Side-chain requirements for a nanobody against the arginine decarboxylase AaxB

The target is the pyruvoyl-dependent arginine decarboxylase AaxB from Micromonosporaceae, or possibly one domain of it: MADSVVYDQIPVVRAIGRGTTSLAAFHDALVTMECGFYNLVRLSSVIPPSTTVDASGKAPVPVGAWGDKLYCVYAEQHATQIGEEAWAGIGWVQRRDGRGGLFVEHEGTSEAFVREQIKASLGDLVKGHEDEFDGPDFVVHGAVCTGDPVCALVLAPYETASWRGMTATQPPGMN

The starting binder is a nanobody of 113 residues: DVQLQASGGGSVQAGGSLRLSCVASQNSIDSYDMGWYRQVPGSQRERVALIWGENTIYAGSVEGRFTISRDNAKNSIYLQMNNLKPEDSAVYYCRANRGGIYWGQGTQVTVSS

Folding the sequences together gives this model.
């Protein structure tokens, strides 16, 4: 009997956050995408083998406890003056043979700029090897500031990990 | 957002041809990266052909046999599929990508040996 192929899933999620400060807007975006209570550990954007990237909005983010590490890649952009725009995006390519892939993250003050930077980066990554890769694919998200600071955030959460090395009586985040 | 309607699937003998069409509404396609993907049951959707900026990218298994084209005036893309093989049997989807990724309904292609 043949075993089923088992692979991990990385969702790509996006949100707009708002708040009285840029930091508060960033946190608001994280809360909206159910990632607001983790310590983010930013990765260098390599997609592991046998991984599905899901930008449908239907794949759940990893489950964890307050203060857990969330390994992720993300793009964030802030706008603080009325009329300014904030745009963030993630693009990716994956090898057809399932041996891995790459994310690229870009941000800026216009949709067109972020989209074109993603295309340029992915184009360079696969140049001369286009038939070996699936994609490219991308997600871009943005908003205009109408008063309070805004944050555009696009994030690919890989996995959570609990705090380790704690004494037996201390929960995560109390050491 | 854009809405996509794919058509042109059907049954054909090996060695035959089909032409798929995808018509968009709600927005012009001229700023989107447009493509054709296919899926067999139990597998992930795979890229068949993609217009990416000024470049066109084909799956190696279809290169030389399939041709993607875009007609912005008709708000449409097409996939000309020649010399079809049984392994080309799948549900074919058109895709538009700009800020998000938008899919049309699938159209079934069945190639008999």
């Amino acid at each position: 009997m043949a075993d089923s192929v088992v692979y991990d899933q990385i969702p790509v999620v996006r949100a707009i956050g708002r708040g009285t400060t840029s930091l508060a807007a960033f946190h608001d975006a994280l809360v909206t995408m159910e990632c607001g209570f983790y310590n983010l550990v930013r990765l260098s954007s390599v997609i592991p083998p046998s991984t599905t990237v899901d930008a449908s909005g239907k794949a759940p983010v990893p489950v964890g406890a307050w203060g857990d590490k969330l390994y992720c890649v993300y793009a964030e952009q802030h706008a603080t003056q009325i009329g300014e725009e904030a745009w963030a995006g993630i693009g990716w390519v994956q090898r057809r043979d399932g041996r891995g892939g790459l994310f690229v993250e870009h941000e800026g003050t216009s949709e067109a700029f972020v989209r074109e930077q993603i295309k340029a980066s992915l184009g360079d990554l696969v140049k001369g090897h286009e038939d070996e890769f699936d994609g490219p694919d991308f997600v871009v998200h943005g908003a205009v500031c109408t008063g309070d600071p805004v944050c555009a955030l696009v994030l690919a959460p890989y996995e959570t990990a609990s705090w380790r090395g704690m004494t037996a009586t201390q929960p995560p985040g109390m050491n | 957002d854009v809405q996509l309607q794919a058509s042109g699937g059907g049954s054909v003998q090996a060695g035959g041809s089909l032409r798929l069409s995808c018509v968009a509404s709600q927005n012009s396609i001229d700023s989107y990266d447009m493509g054709w993907y296919r899926q067999v049951p139990g597998s992930q959707r795979e890229r068949v052909a993609l217009i990416w900026g000024e470049n066109t990218i084909y799956a190696g298994s279809v290169e030389g046999r399939f041709t993607i084209s875009r007609d912005n005036a008709k708000n449409s893309i097409y996939l000309q599929m020649n010399n079809l093989k049984p392994e080309d049997s799948a549900v074919y989807y058109c895709r538009a990508n700009r800020g998000g990724i938008y899919w049309g309904q699938g159209t079934q292609v069945t190639v008999s040996s």

Both chains are numbered sequentially, with no antibody numbering scheme. Every effect is judged from a predicted complex, so structures and outcomes alike are computed rather than measured.

The site centres on a target strand running from Asp137 to Val140 and the loop leading into it. Around them lie the helical residues Glu111, Arg115, Lys119, Leu122 and Glu130, together with Arg14, Trp87, Trp92 and Arg96. The nanobody's CDR3 lies along the strand, with its Arg95 forming a salt bridge to the target's Asp137, while CDR1 and CDR2 both reach Lys119. In the framework, Glu46 pairs with the target's Arg96, and Arg47 hydrogen-bonds to the backbone of Glu130, Phe133 and Gly135. Each mutant carries one swap and is compared with the working design, meaning the best sequence so far.

(1) W52Y, in CDR2, leaves computed binding essentially unchanged. The binder's Trp52 rests against the target's Lys119, Leu122, Pro136 and Phe138, whereas tyrosine keeps only Lys119. The binder's Leu50 also loses touch with Pro136, but its Asp33 gains packing against Lys119 and Phe138, and its Arg98 against Glu111. These gains may offset the smaller ring. The working design keeps tryptophan.

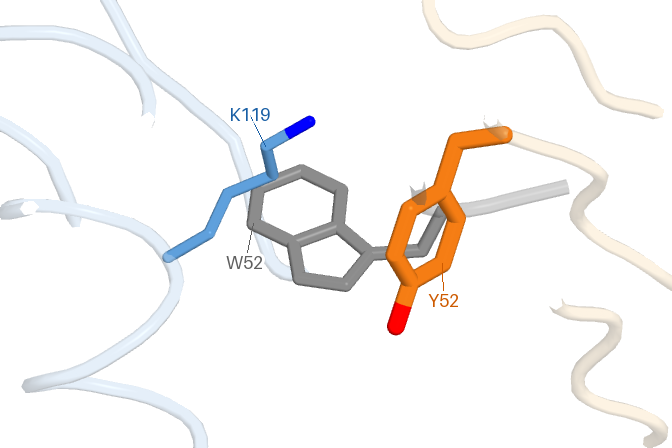
W52Y beside target Lys119, with the old binder laid onto the new pose, the old side chain in gray, the new one in orange and the target in blue. Only one of the repeated predictions is pictured each time, with dashes for its possible hydrogen bonds; the text follows the consensus of the predictions, so the two can differ.

(2) R98E, in CDR3, is predicted to destabilize the complex severely. The binder's Arg98 forms a salt bridge with the target's Glu111, although it also sits near the like charge of Arg115. The glutamate mutant has no reliable pose. Repulsion from Glu111 plausibly outweighs any attraction to Arg115, and arginine stays.

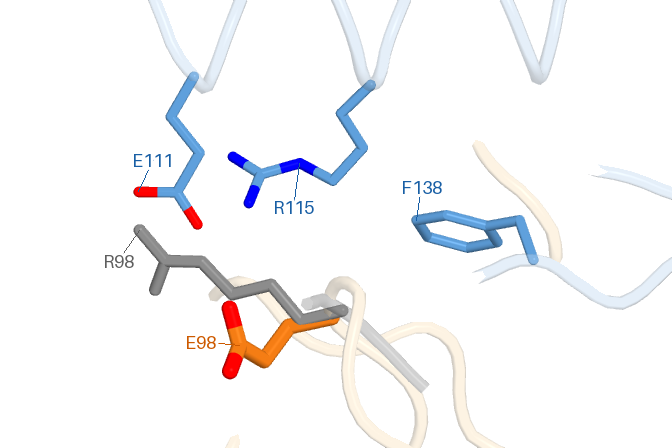
R98E with target Glu111, Arg115 and Phe138.

(3) I101L, in CDR3, comes out ahead in the prediction. Both isoleucine and leucine pack against the target's Trp92 and Asp137, so the contacts do not explain the gain. Leucine branches one carbon farther from the backbone and may simply fit this surface more comfortably. Leu101 enters the working design.

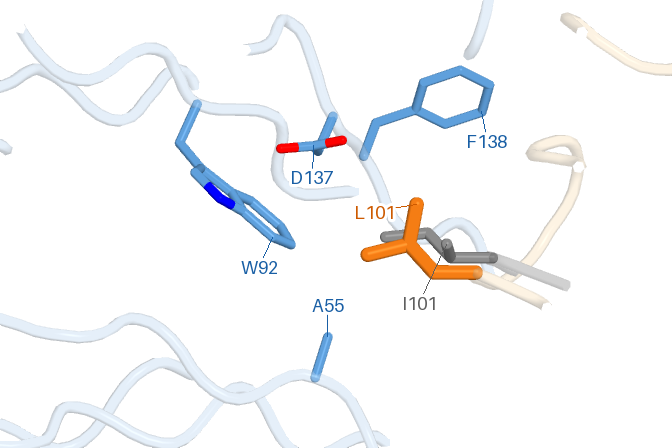
I101L among target Ala55, Trp92, Asp137 and Phe138.

(4) G99M, also in CDR3, is computed to be favorable. The binder's Gly99 makes backbone hydrogen bonds with the target's Arg14 and Val140. Methionine preserves both and adds packing against Trp87 and Glu111. Its flexible, nonpolar side chain probably covers surface that glycine leaves bare, without disturbing the backbone pairing. Met99 is carried forward alongside Leu101.

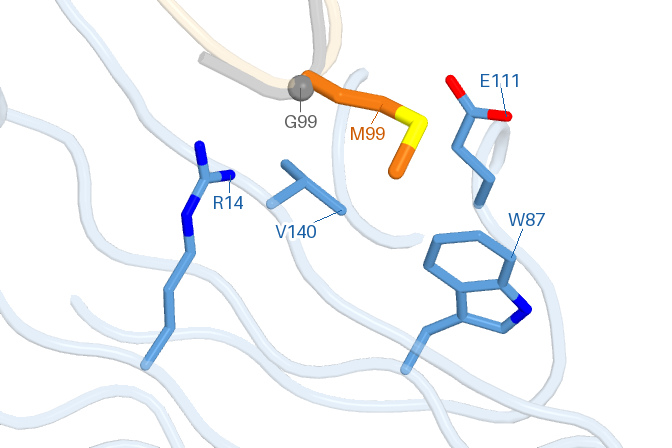
G99M with target Arg14, Trp87, Glu111 and Val140.

(5) With G100E, at the next CDR3 position, computed binding goes up. The binder's Gly100 only grazes the target's Arg14, Phe138 and Val139, while glutamate forms a salt bridge with Arg14, the likeliest source of the gain. Elsewhere, the binder's Ile57, Arg98 and Met99 pick up packing against Glu130, Arg115 and Val140 respectively, and its Gly60 loses a backbone hydrogen bond to Asp131. Glu100 joins Met99 and Leu101 in the working design.

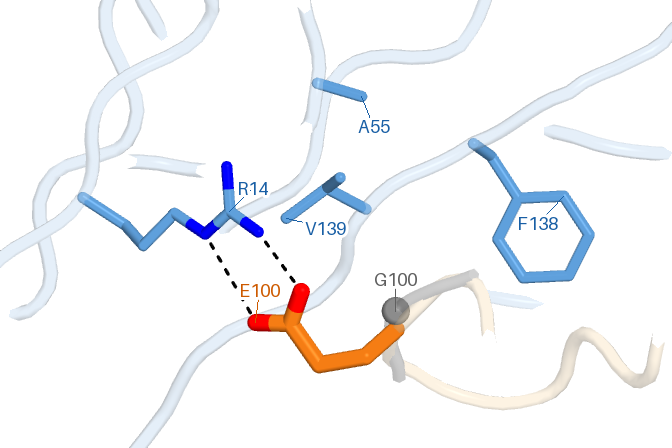
G100E near target Arg14, Ala55, Phe138 and Val139.

(6) R98K ranks level with the working design. The binder's Arg98 bridges to the target's Glu111 and packs against Arg115, whereas lysine makes only glancing contact with these two and Phe138. Since the salt bridge is lost at no evident cost, a positive charge near Glu111 may matter more than the exact pairing. Arginine is retained.

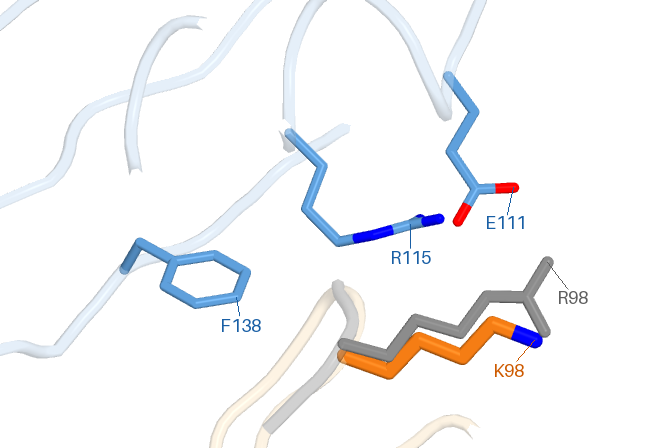
R98K beside target Glu111, Arg115 and Phe138.

(7) W52R ranks far lower, and the prediction finds no dependable placement for the nanobody. The swap removes the ring that covers the target's Lys119, Leu122, Pro136 and Phe138. Arginine would bring a positive charge close to Lys119 and into a largely nonpolar patch, which probably explains why it fares so differently from tyrosine. Trp52 remains.

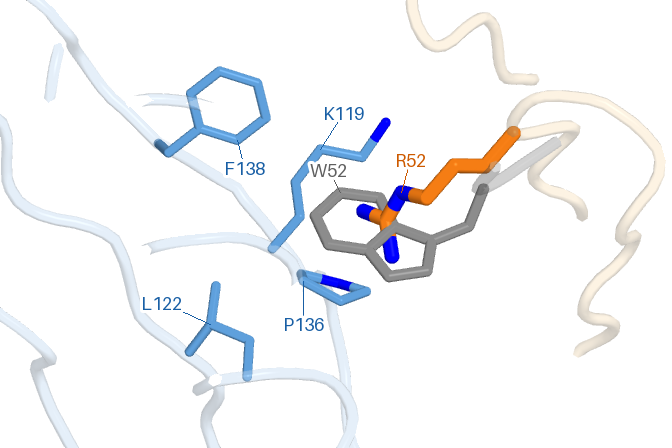
W52R laid onto the earlier design's pose, with target Lys119, Leu122, Pro136 and Phe138.

(8) N97H, in CDR3, is computed to be strongly unfavorable. The binder's Asn97 hydrogen-bonds to the backbone of the target's Phe138 and packs against that residue. The mutant's binding mode is too uncertain to yield new contacts. Histidine can also form hydrogen bonds, but its bulkier ring may be unable to match the geometry of the small amide. The swap is discarded.

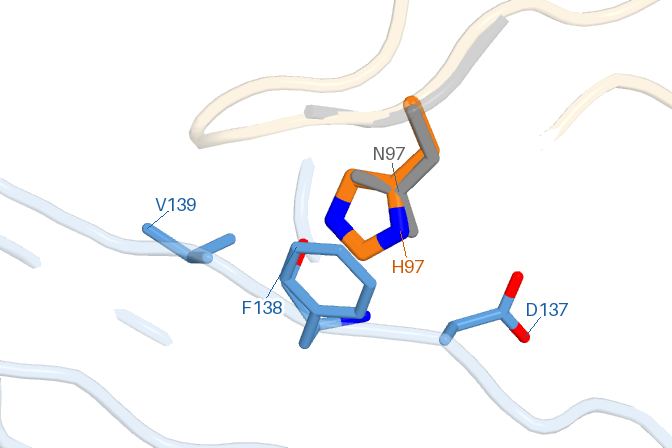
N97H laid onto the earlier design's pose, next to target Asp137, Phe138 and Val139.

(9) L101Y comes out far behind in the prediction, with no credible docked arrangement. The binder's Leu101 sits against the target's Trp92 and Asp137, a spot that also accepts isoleucine. A long, rigid aromatic side chain may be more than this space can hold, even beside a tryptophan. Leucine stays.

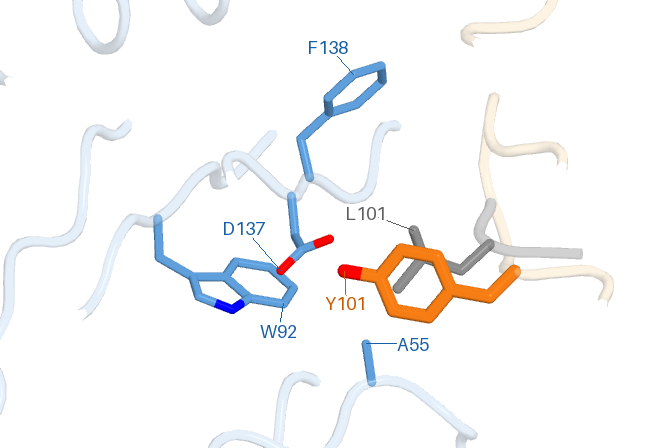
L101Y with target Ala55, Trp92, Asp137 and Phe138.

(10) I57H, in CDR2, ranks lower. Histidine packs against the target's Glu130 just as isoleucine does, and the differences appear elsewhere. The binder's Gly60 regains its backbone hydrogen bond to Asp131, but its framework residues Tyr37 and Gln44 lose hydrogen bonds to Asp137 and Thr52, and its Trp52 loses contact with Lys119. This pattern suggests that the ring shifts how the nanobody sits. The working design keeps Ile57.

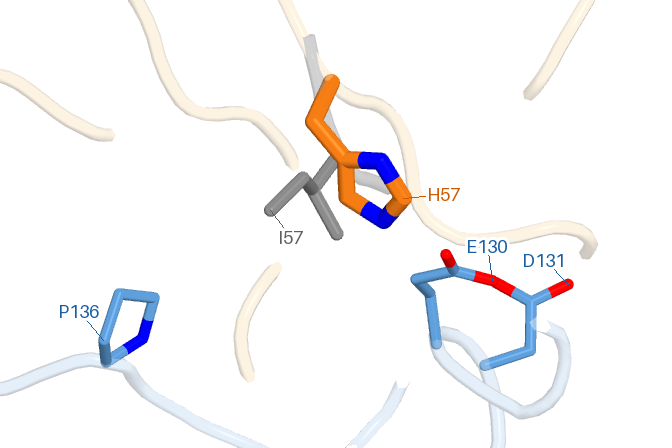
I57H near target Glu130, Asp131 and Pro136.

(11) With R98L, computed binding goes down sharply and the pose becomes unreliable. Leucine might replace some of arginine's packing against the target's Arg115, but it offers no charge to complement Glu111. Taken with the glutamate and lysine mutants, this suggests that position 98 needs a positive side chain, and that merely avoiding a negative one is insufficient. Arg98 is kept.

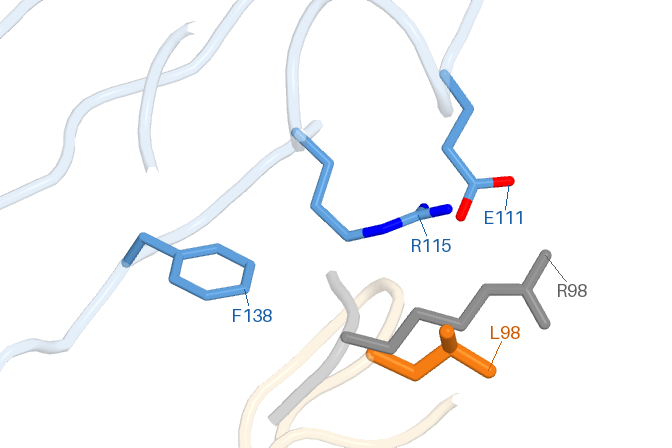
R98L laid onto the earlier design's pose, with target Glu111, Arg115 and Phe138.

(12) D33Q, in CDR1, is predicted to destabilize the complex greatly. The binder's Asp33 forms a salt bridge with the target's Lys119, and with glutamine no well-defined complex emerges. The lost charge is the likely cause, although glutamine is also longer and this mutant cannot separate the two effects. Aspartate remains in place.

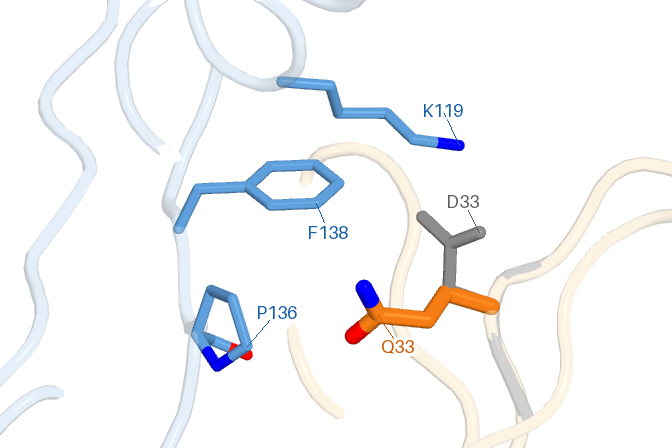
D33Q laid onto the earlier design's pose, beside target Lys119, Pro136 and Phe138.

(13) N97V falls far behind in the prediction and gives no trustworthy pose. Valine is close to asparagine in size, but its side chain cannot hydrogen-bond to the backbone of the target's Phe138. Together with the histidine result, this suggests that the position needs both a compact shape and a well-placed polar group. Asn97 is retained.

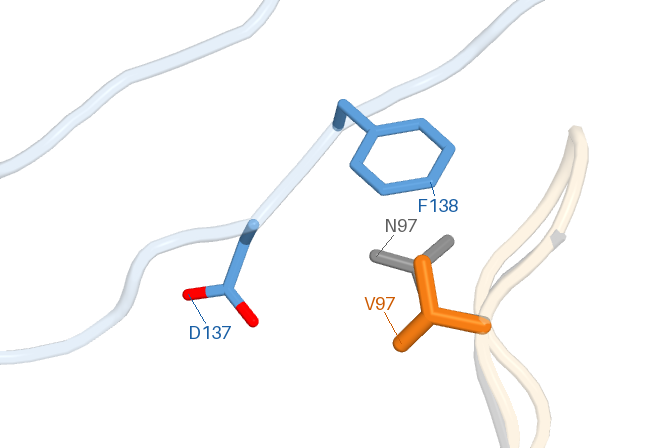
N97V laid onto the earlier design's pose, with target Asp137 and Phe138.

(14) L101R is computed to be highly unfavorable, leaving the nanobody's placement unresolved. Arginine could in principle pair with the target's Asp137, but the binder's Arg95 already does so in the working design. Like tyrosine, it is longer and more polar than leucine, and it probably fits poorly against the target's Trp92. Leu101 stays.

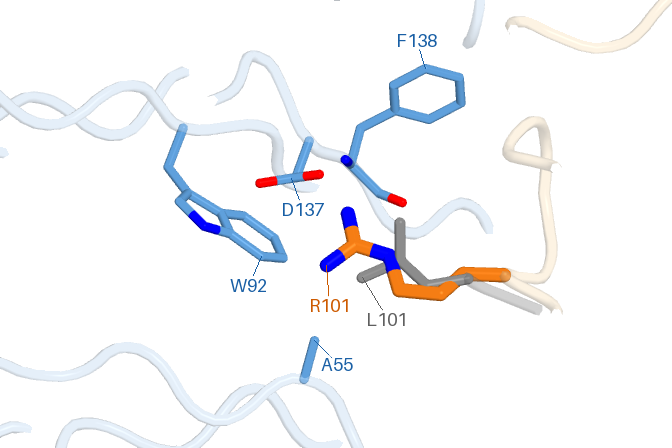
L101R among target Ala55, Trp92, Asp137 and Phe138.

(15) W52E ranks much lower, with no convincing model of the complex. Glutamate could attract the target's Lys119, but it cannot replace tryptophan's broad contact with Leu122, Pro136 and Phe138. Both charged replacements fall far behind while tyrosine holds level, which points to a need for an aromatic surface. The working design is unchanged.

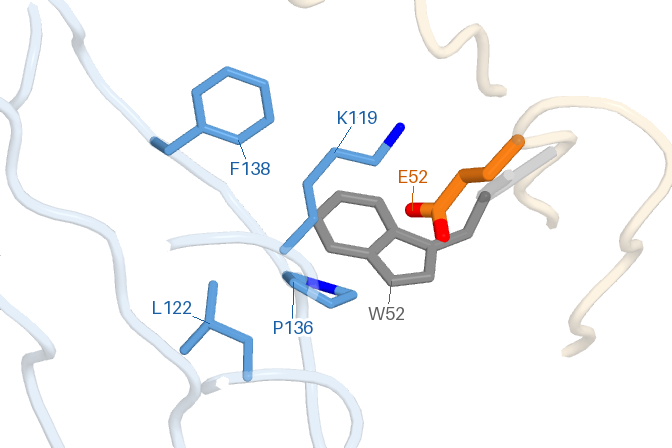
W52E laid onto the earlier design's pose, with target Lys119, Leu122, Pro136 and Phe138.

The best design overall combines G99M, G100E and I101L. It ranks far higher than the starting nanobody, and its interface is predicted with confidence.

Its sequence is: DVQLQASGGGSVQAGGSLRLSCVASQNSIDSYDMGWYRQVPGSQRERVALIWGENTIYAGSVEGRFTISRDNAKNSIYLQMNNLKPEDSAVYYCRANRMELYWGQGTQVTVSS

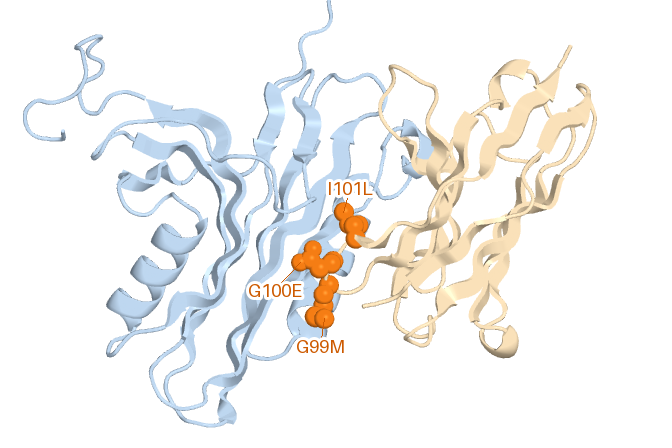
The whole final complex, with the target in pale blue, the binder in pale orange and the side chains that differ from the start as orange spheres.

Against this target, the predictions favor a CDR3 that hydrogen-bonds along the strand from Asp137 to Val140 and extends side chains to the surface around it. In the binder, this means asparagine at 97 for the Phe138 backbone, and arginine or lysine at 98 near Glu111. It also means methionine at 99 against Trp87, glutamate at 100 opposite Arg14, and a medium-sized aliphatic residue at 101, preferably leucine, against Trp92. Outside CDR3, they favor aspartate at 33 for Lys119, tryptophan or tyrosine at 52, and isoleucine over histidine at 57. The binder's Glu46, Arg47 and Arg95 make polar contacts in both the starting and final models, but their importance is untested.

The predictions disfavor a charge in place of the ring at 52, loss of the positive charge at 98, glutamine at 33, histidine or valine at 97, and long or bulky polar residues at 101. The computed gains come from refining the aliphatic side chain at 101 and giving the two neighbouring glycines side chains suited to the target residues they face.